Nanobody design against EACC1

The target is effector-associated constant component EACC1 from Nocardia.

Target sequence: MELEIRVASDRSDDDLVALSQWLRRERGLSSAVNLVRAKQSDDALGGAWELLTAAVGSGGTFAVLAASLDAWLRTRRRPTTIRLTRGDNSIEIDGKNVGDLKKLFEMLGEPKVEE

Starting nanobody, numbered sequentially along the chain: QVQLQESGGGLVAAGGSLRLSCAASGNISSFLITGWYRQAPGKERELVASITNTDDINYADSVKGRFTISRDNAKNTVYLAMASLKPEDTAVYYCAASNKVSAGTPFPAASNMNYWGQGTQVTVSS

The predicted pose of the binder on its target:
């Protein structure tokens, strides 16, 4: 299962790359995190990044990702917004309000089994 | 694609009870959050109660202890049981749901909700 992570800031490309490097410092995430290029228009600039994917296998991986993302957001000095997407569901996180990130990740975690 | 339909509103005497139902045409368990909002004439729409897909429940202070939200995934329905009703509870009650939320505000704000029902009138007579 993959979680998509987008960063919105005045330096979104740079912040996304920084986040990718930050998350890869975690032993369980180093091979699970990938940058995805923005869909190309007719613009020849290239190199723009749209999102980061994280392969999340179990609740333990979710917890590590949540903690690492929380720590990264606390290092940001400029307004930074994270959007987490899993399937049709997304949660937007303002860097100034990181207090309940674990609960938000639980909402995006393993879907409840339908009867 | 998703449609929400409220039922159970009506006229009730103060101190009475009502149970609102919100039936979803889609899979209600696929939303991050569902809830009830109300709007009295001349006032802004306000949160009454919400429930997340992880069963975290939030109530407005004005209804705590009197109202109960619940969800039945098998019936694709969210309920609001209202007891000890007061005239100030008179409003149009709306069911809402979202698969997109913003953290860090009183959770959930009405601006987070992207699906809304048409509303059902609740009138509490004194």

All structures and effects on binding described here are computed predictions, with no laboratory measurement behind them.

1. After L32→F in CDR1 and V101→M in CDR3, predicted binding deteriorates sharply. In the parent, here the starting nanobody, L32 rests against target N89, I91 and M107, while V101 touches target I91 and pairs its backbone with S90 and E92. The candidate cannot be placed reliably on the target. Crowding by either larger side chain is plausible, and neither change is kept.

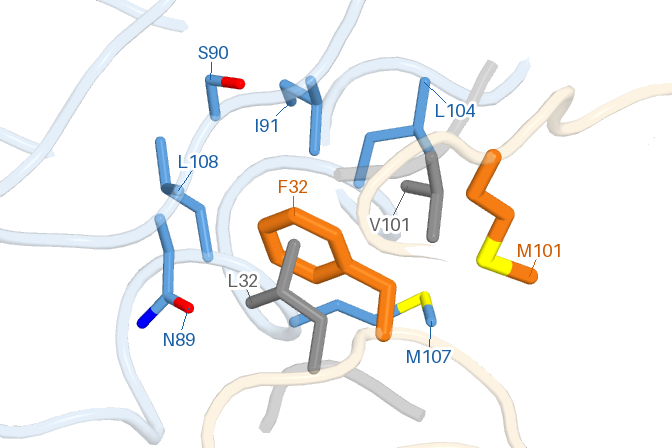
L32→F and V101→M near target N89, S90, I91 and M107, with old side chains gray, new ones orange and target residues blue. Here and below, any dashes link polar atoms that lie close in one sampled model; only those that persist from model to model count as bonds in the text.

2. With N99→R and K100→H in CDR3, the modelled interaction benefits. R99 gives up the asparagine's hydrogen bond to the target D88 backbone, but still lies against D88 and N89 and pairs with the S90 backbone. H100 hydrogen-bonds to target S90, which the lysine only grazes. That bond may explain the gain, although the changes cannot be judged separately. This candidate becomes the parent.

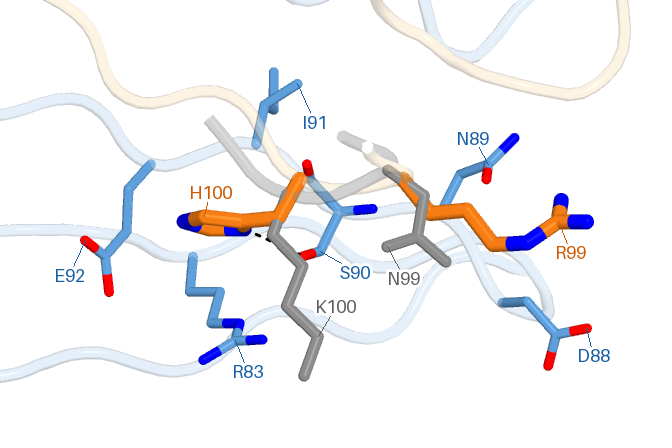
N99→R and K100→H beside target R83, D88, N89 and S90.

3. If R99→Y goes ahead, the parent is expected to be the better binder. Tyrosine preserves the backbone pairing with target S90 but loses contact with D88 and N89. A rigid ring probably follows this acidic loop less well than a flexible, positive side chain does. R99 stays.

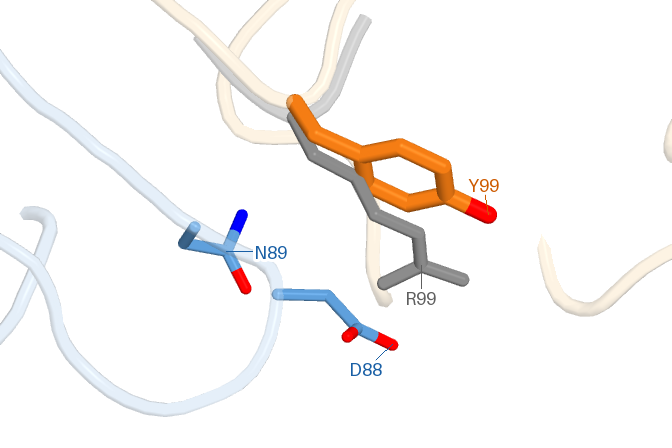
R99→Y beside target D88 and N89.

4. Predicted binding falls steeply after L32→H in CDR1 and G104→T in CDR3. The parent's L32 sits against target N89, M107 and L108, and its G104 just reaches target N97 and D100. No dependable arrangement emerges for the candidate, which is dropped. A polar ring may suit the leucine's largely nonpolar surroundings poorly, or threonine may not fit where glycine does.

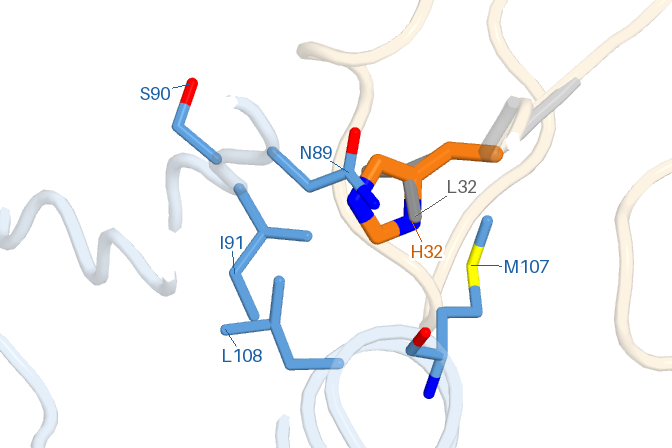
L32→H laid onto the parent's pose, near target N89, I91, M107 and L108.

5. The variant with T54→I in CDR2 and T105→P in CDR3 has a better computed interaction. T54 touches target M107, whereas the larger, nonpolar I54 covers both E106 and M107 on the target helix. P105 brushes target N97, where threonine has no lasting contact, and may stiffen CDR3. Elsewhere, binder F107 settles against target L104, while binder S30 loses its backbone hydrogen bond to target N89. Added hydrophobic contact is a plausible reason for the gain, and both changes pass into the new parent.

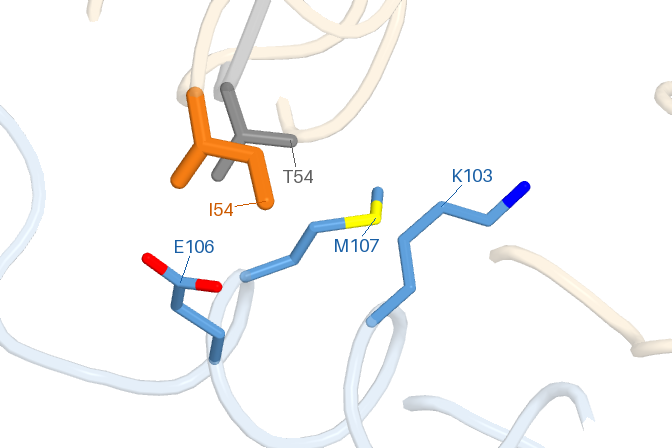
T54→I beside target K103, E106 and M107.

6. With A109→S in CDR3, the candidate is expected to roughly match the parent as a binder. Neither alanine nor serine makes consistent contact with the target, so the added hydroxyl seems to have nothing to engage there. The parent keeps A109.

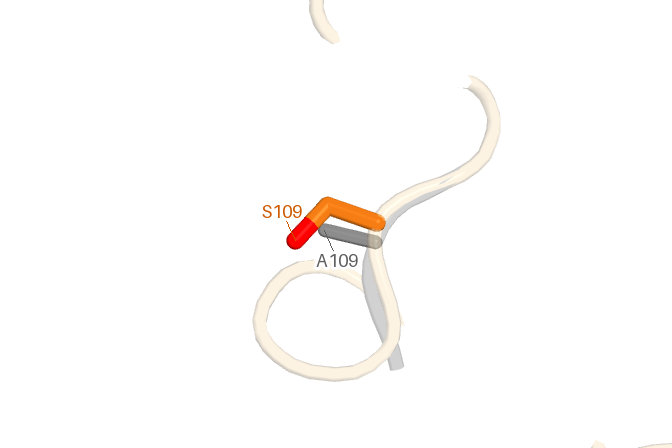
A109→S, with no target residue close enough to be drawn.

7. After H100→R and A110→V in CDR3, predicted binding deteriorates. H100 lies against target S90 and hydrogen-bonds to both its side chain and its backbone, while arginine hardly meets it. Binder position 110 has no settled target contact in either design. Binder A103 also leaves target D100, and binder F107 leaves target L104. The lost histidine bonds are the likelier cause, though an indirect effect of valine is possible. Both changes are discarded.

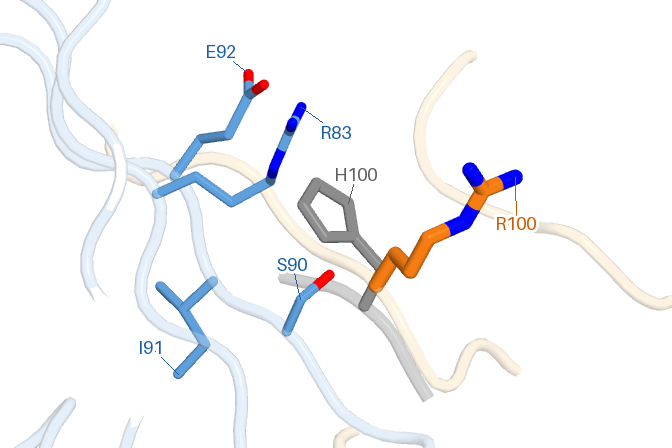
H100→R near target R83, S90 and E92.

8. The modelled interaction suffers with R99→N and H100→R. N99 keeps the backbone pairing with target S90 and trades arginine's contact with D88 and N89 for a hydrogen bond to N89. R100 again only skims target S90. Binder L32 gains contact with target I91, but V101 loses target M107, and A103 loses target N97 and D100. The parent stands, and the change shared with the previous candidate suggests that histidine matters at position 100.

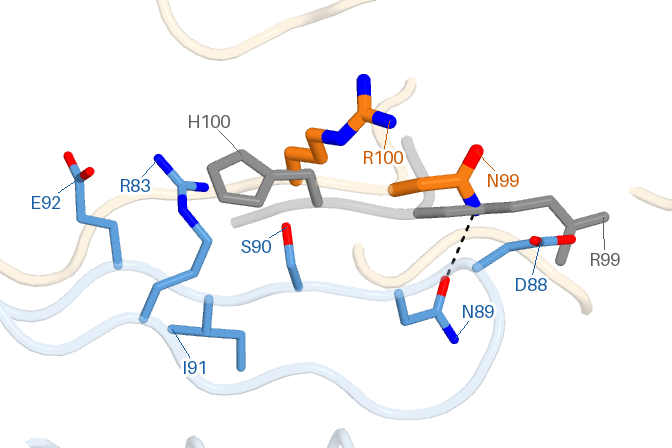
R99→N and H100→R beside target D88, N89 and S90.

9. If R99→K and H100→S are made, the parent remains the better predicted binder. K99 retains arginine's contacts and adds a salt bridge to target D88. S100 still hydrogen-bonds to the target S90 side chain, but lacks histidine's packing and its bond to the S90 backbone. Binder L32, V101 and A103 gain and lose the same contacts as in candidate 8. The salt bridge apparently cannot offset the losses, and neither change is kept.

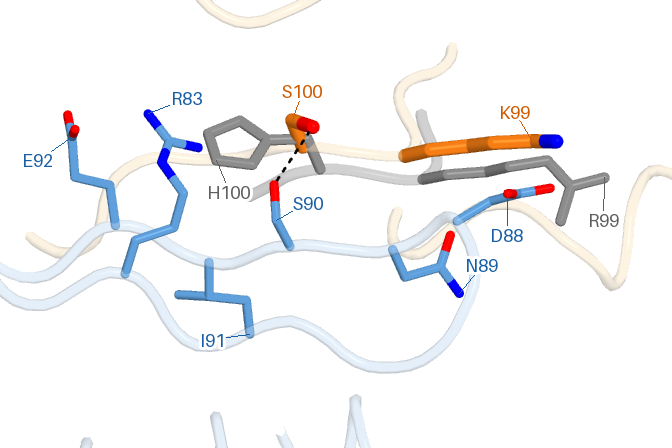
R99→K and H100→S beside target D88, N89 and S90.

10. Following I54→V and P105→G, computed binding weakens. Valine still reaches target E106 and M107, though it offers less nonpolar surface. Glycine loses proline's light touch on target N97, and binder F107 comes away from target L104. Since that F107 contact arrives and departs with proline in candidates 5 and 10, a looser CDR3 may contribute, but position 54 changes both times too. I54 and P105 stay.

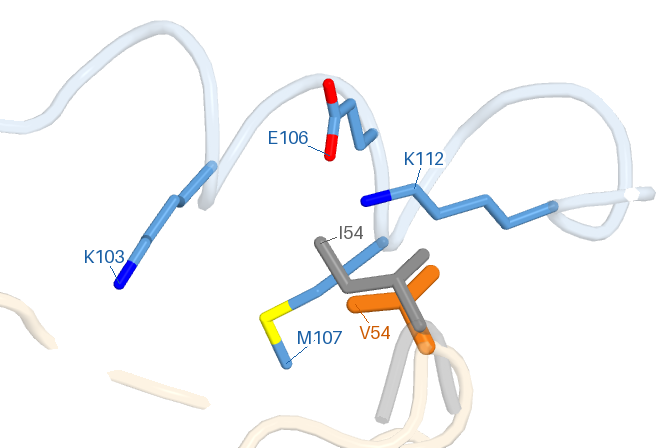
I54→V near target K103, E106, M107 and K112.

11. The predicted interaction of the L32→W variant suffers badly. Leucine nestles against target N89 and M107, while the tryptophan candidate finds no convincing placement and is dropped. This change stands alone, so the loss belongs to position 32. Together with the phenylalanine and histidine candidates, it suggests that the site accommodates rings poorly.

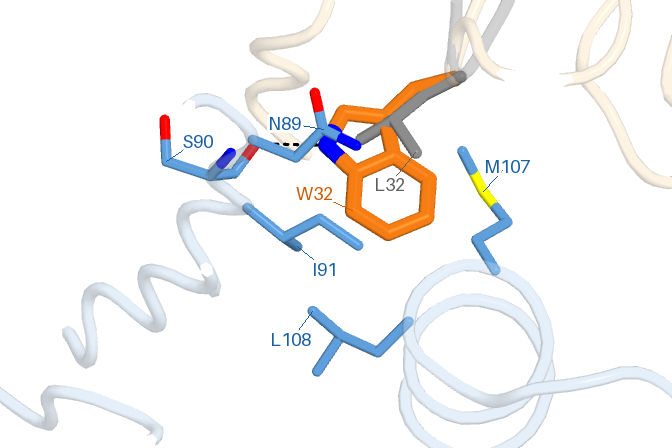
L32→W among target N89, I91, M107 and L108.

12. If N53→H in CDR2 and S102→D in CDR3 go ahead, the parent is expected to be by far the better binder. H53 keeps asparagine's hydrogen bond to the target M107 backbone but stops packing against that residue, reaching instead to G109, P111 and K112. D102 replaces serine's hydrogen bond to target E92 with a negative charge beside that acid, and binder D55 comes near target E114. Binder L32 and H100 gain contacts, while R99, V101 and A103 lose some. Charge repulsion and poorer coverage of target M107 are both plausible causes. The parent is retained.

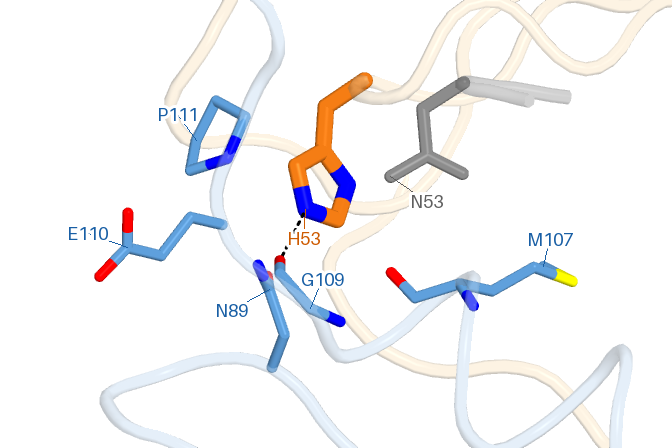
N53→H near target M107, G109, E110 and P111.

13. After S30→G in CDR1 and G104→K in CDR3, modelled binding declines. G30 makes a backbone hydrogen bond to target N89, which serine only brushes. K104 lies against target D94 and forms a salt bridge with it, replacing glycine's backbone bond to target D100. Despite added contacts at binder L32 and R99, D56 loses target K103, H100 loses its bond to the target S90 backbone, and V101 loses target M107. The new charge pair seems to come at a cost to the wider fit, and the candidate is set aside.

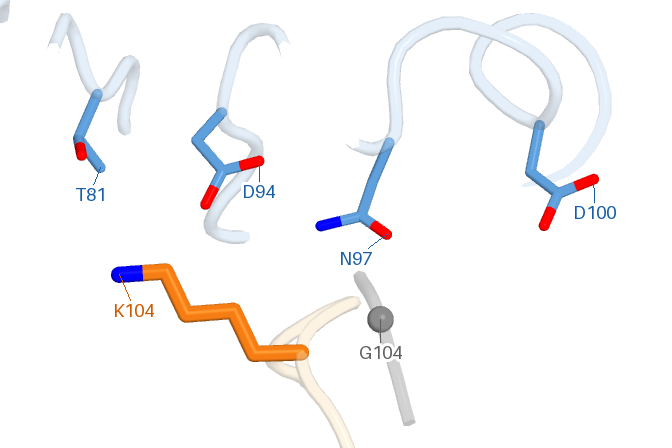
G104→K near target D94, N97 and D100.

14. With S29→V in CDR1 and G104→A in CDR3, the computed interaction suffers. Neither residue at position 29 steadily engages the target. A104 grazes target N97 and lacks glycine's backbone bond to D100. Binder S30 regains its bond to target N89, but S102 loses target E92 and A103 loses target D100. Even a methyl group may disturb this part of CDR3, although no candidate changes G104 alone. The parent is unchanged.

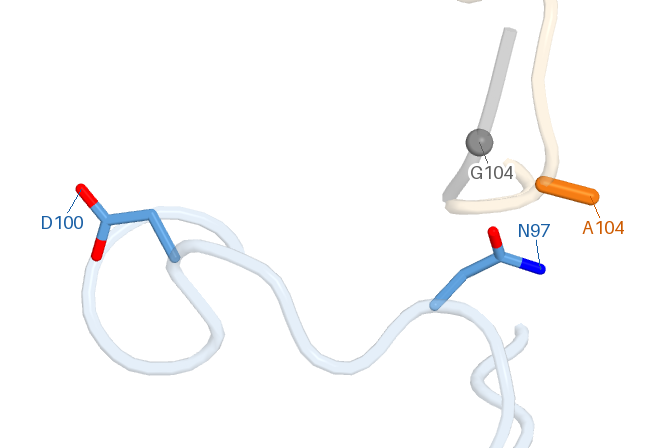
G104→A beside target N97 and D100.

15. Against a candidate with L32→V and S102→H, the parent is predicted to bind better. Valine keeps contact with target N89 and M107. H102 leans on target E92 instead of hydrogen-bonding to it, and bonds to D94. Binder S30 gains a bond to target N89, and A103 trades target N97 for L104, while H100 loses its bond to the target S90 backbone and V101 loses target M107. These mixed shifts do not reveal which change is responsible, and neither is kept.

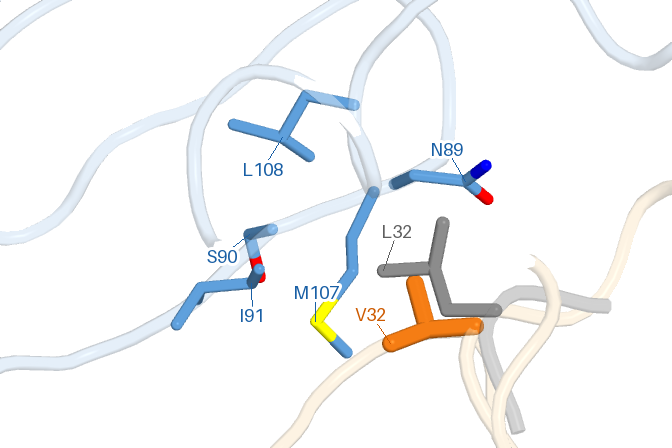
L32→V among target N89, I91, M107 and L108.

16. After A103→S in CDR3, predicted binding improves. Serine preserves alanine's backbone pairing with target E92 and its contact with I93 and D100. It gives up target N97 but adds a hydrogen bond to the D94 backbone. Binder I54 also reaches target E110, while R99 comes near the like-charged target K112. The small hydroxyl probably helps by adding a bond along the target strand without disrupting the existing pairing. The change is kept.

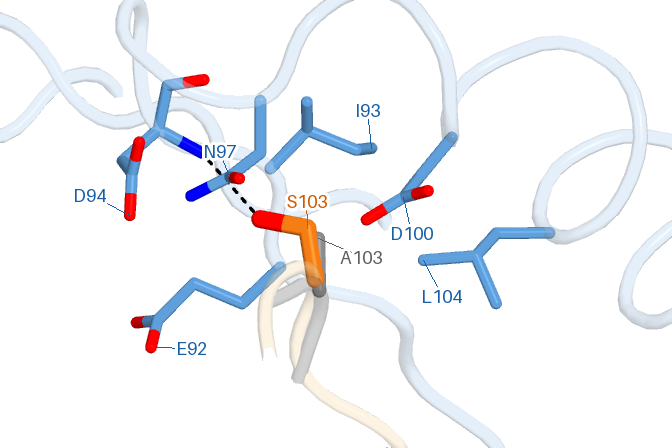
A103→S near target E92, I93, D94 and D100.

The best design overall is candidate 16, which carries T54→I, N99→R, K100→H, A103→S and T105→P. It is predicted to bind far better than the starting nanobody, and its interface is modelled with confidence.

Final sequence: QVQLQESGGGLVAAGGSLRLSCAASGNISSFLITGWYRQAPGKERELVASITNIDDINYADSVKGRFTISRDNAKNTVYLAMASLKPEDTAVYYCAASRHVSSGPPFPAASNMNYWGQGTQVTVSS

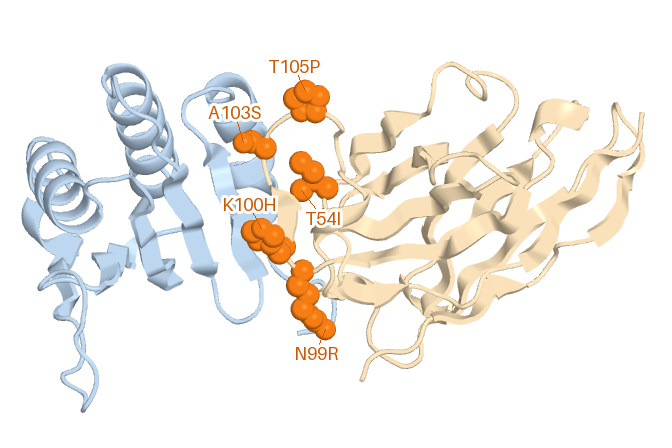
The final complex, with the target pale blue, the binder pale orange and side chains that differ from the start as orange spheres.

The predictions favor a binder whose CDR3 pairs with the target strand at S90 and E92 through the backbones of positions 99, 101 and 103. Along this stretch they prefer arginine at 99 against target D88 and N89, histidine at 100 bonding to target R83 and S90, and a compact nonpolar V101 against target L104 and M107. Small hydroxyl side chains suit 102 and 103, bonding to target E92 and the D94 backbone respectively, followed by glycine at 104 and, less certainly, proline at 105.

On the target helix, they favor surrounding M107 with binder L32, T52, N53 and I54, using aliphatic side chains at 32 and 54. Binder D56 supplies an acid for target K103, and binder F107 a nonpolar ring for target L104. The clearest things to avoid are a bulky ring at binder position 32 and tyrosine at 99. Paired changes also argue against replacing H100 or G104, placing an acid beside target E92, or adding a salt bridge at the expense of existing hydrogen bonds and packing.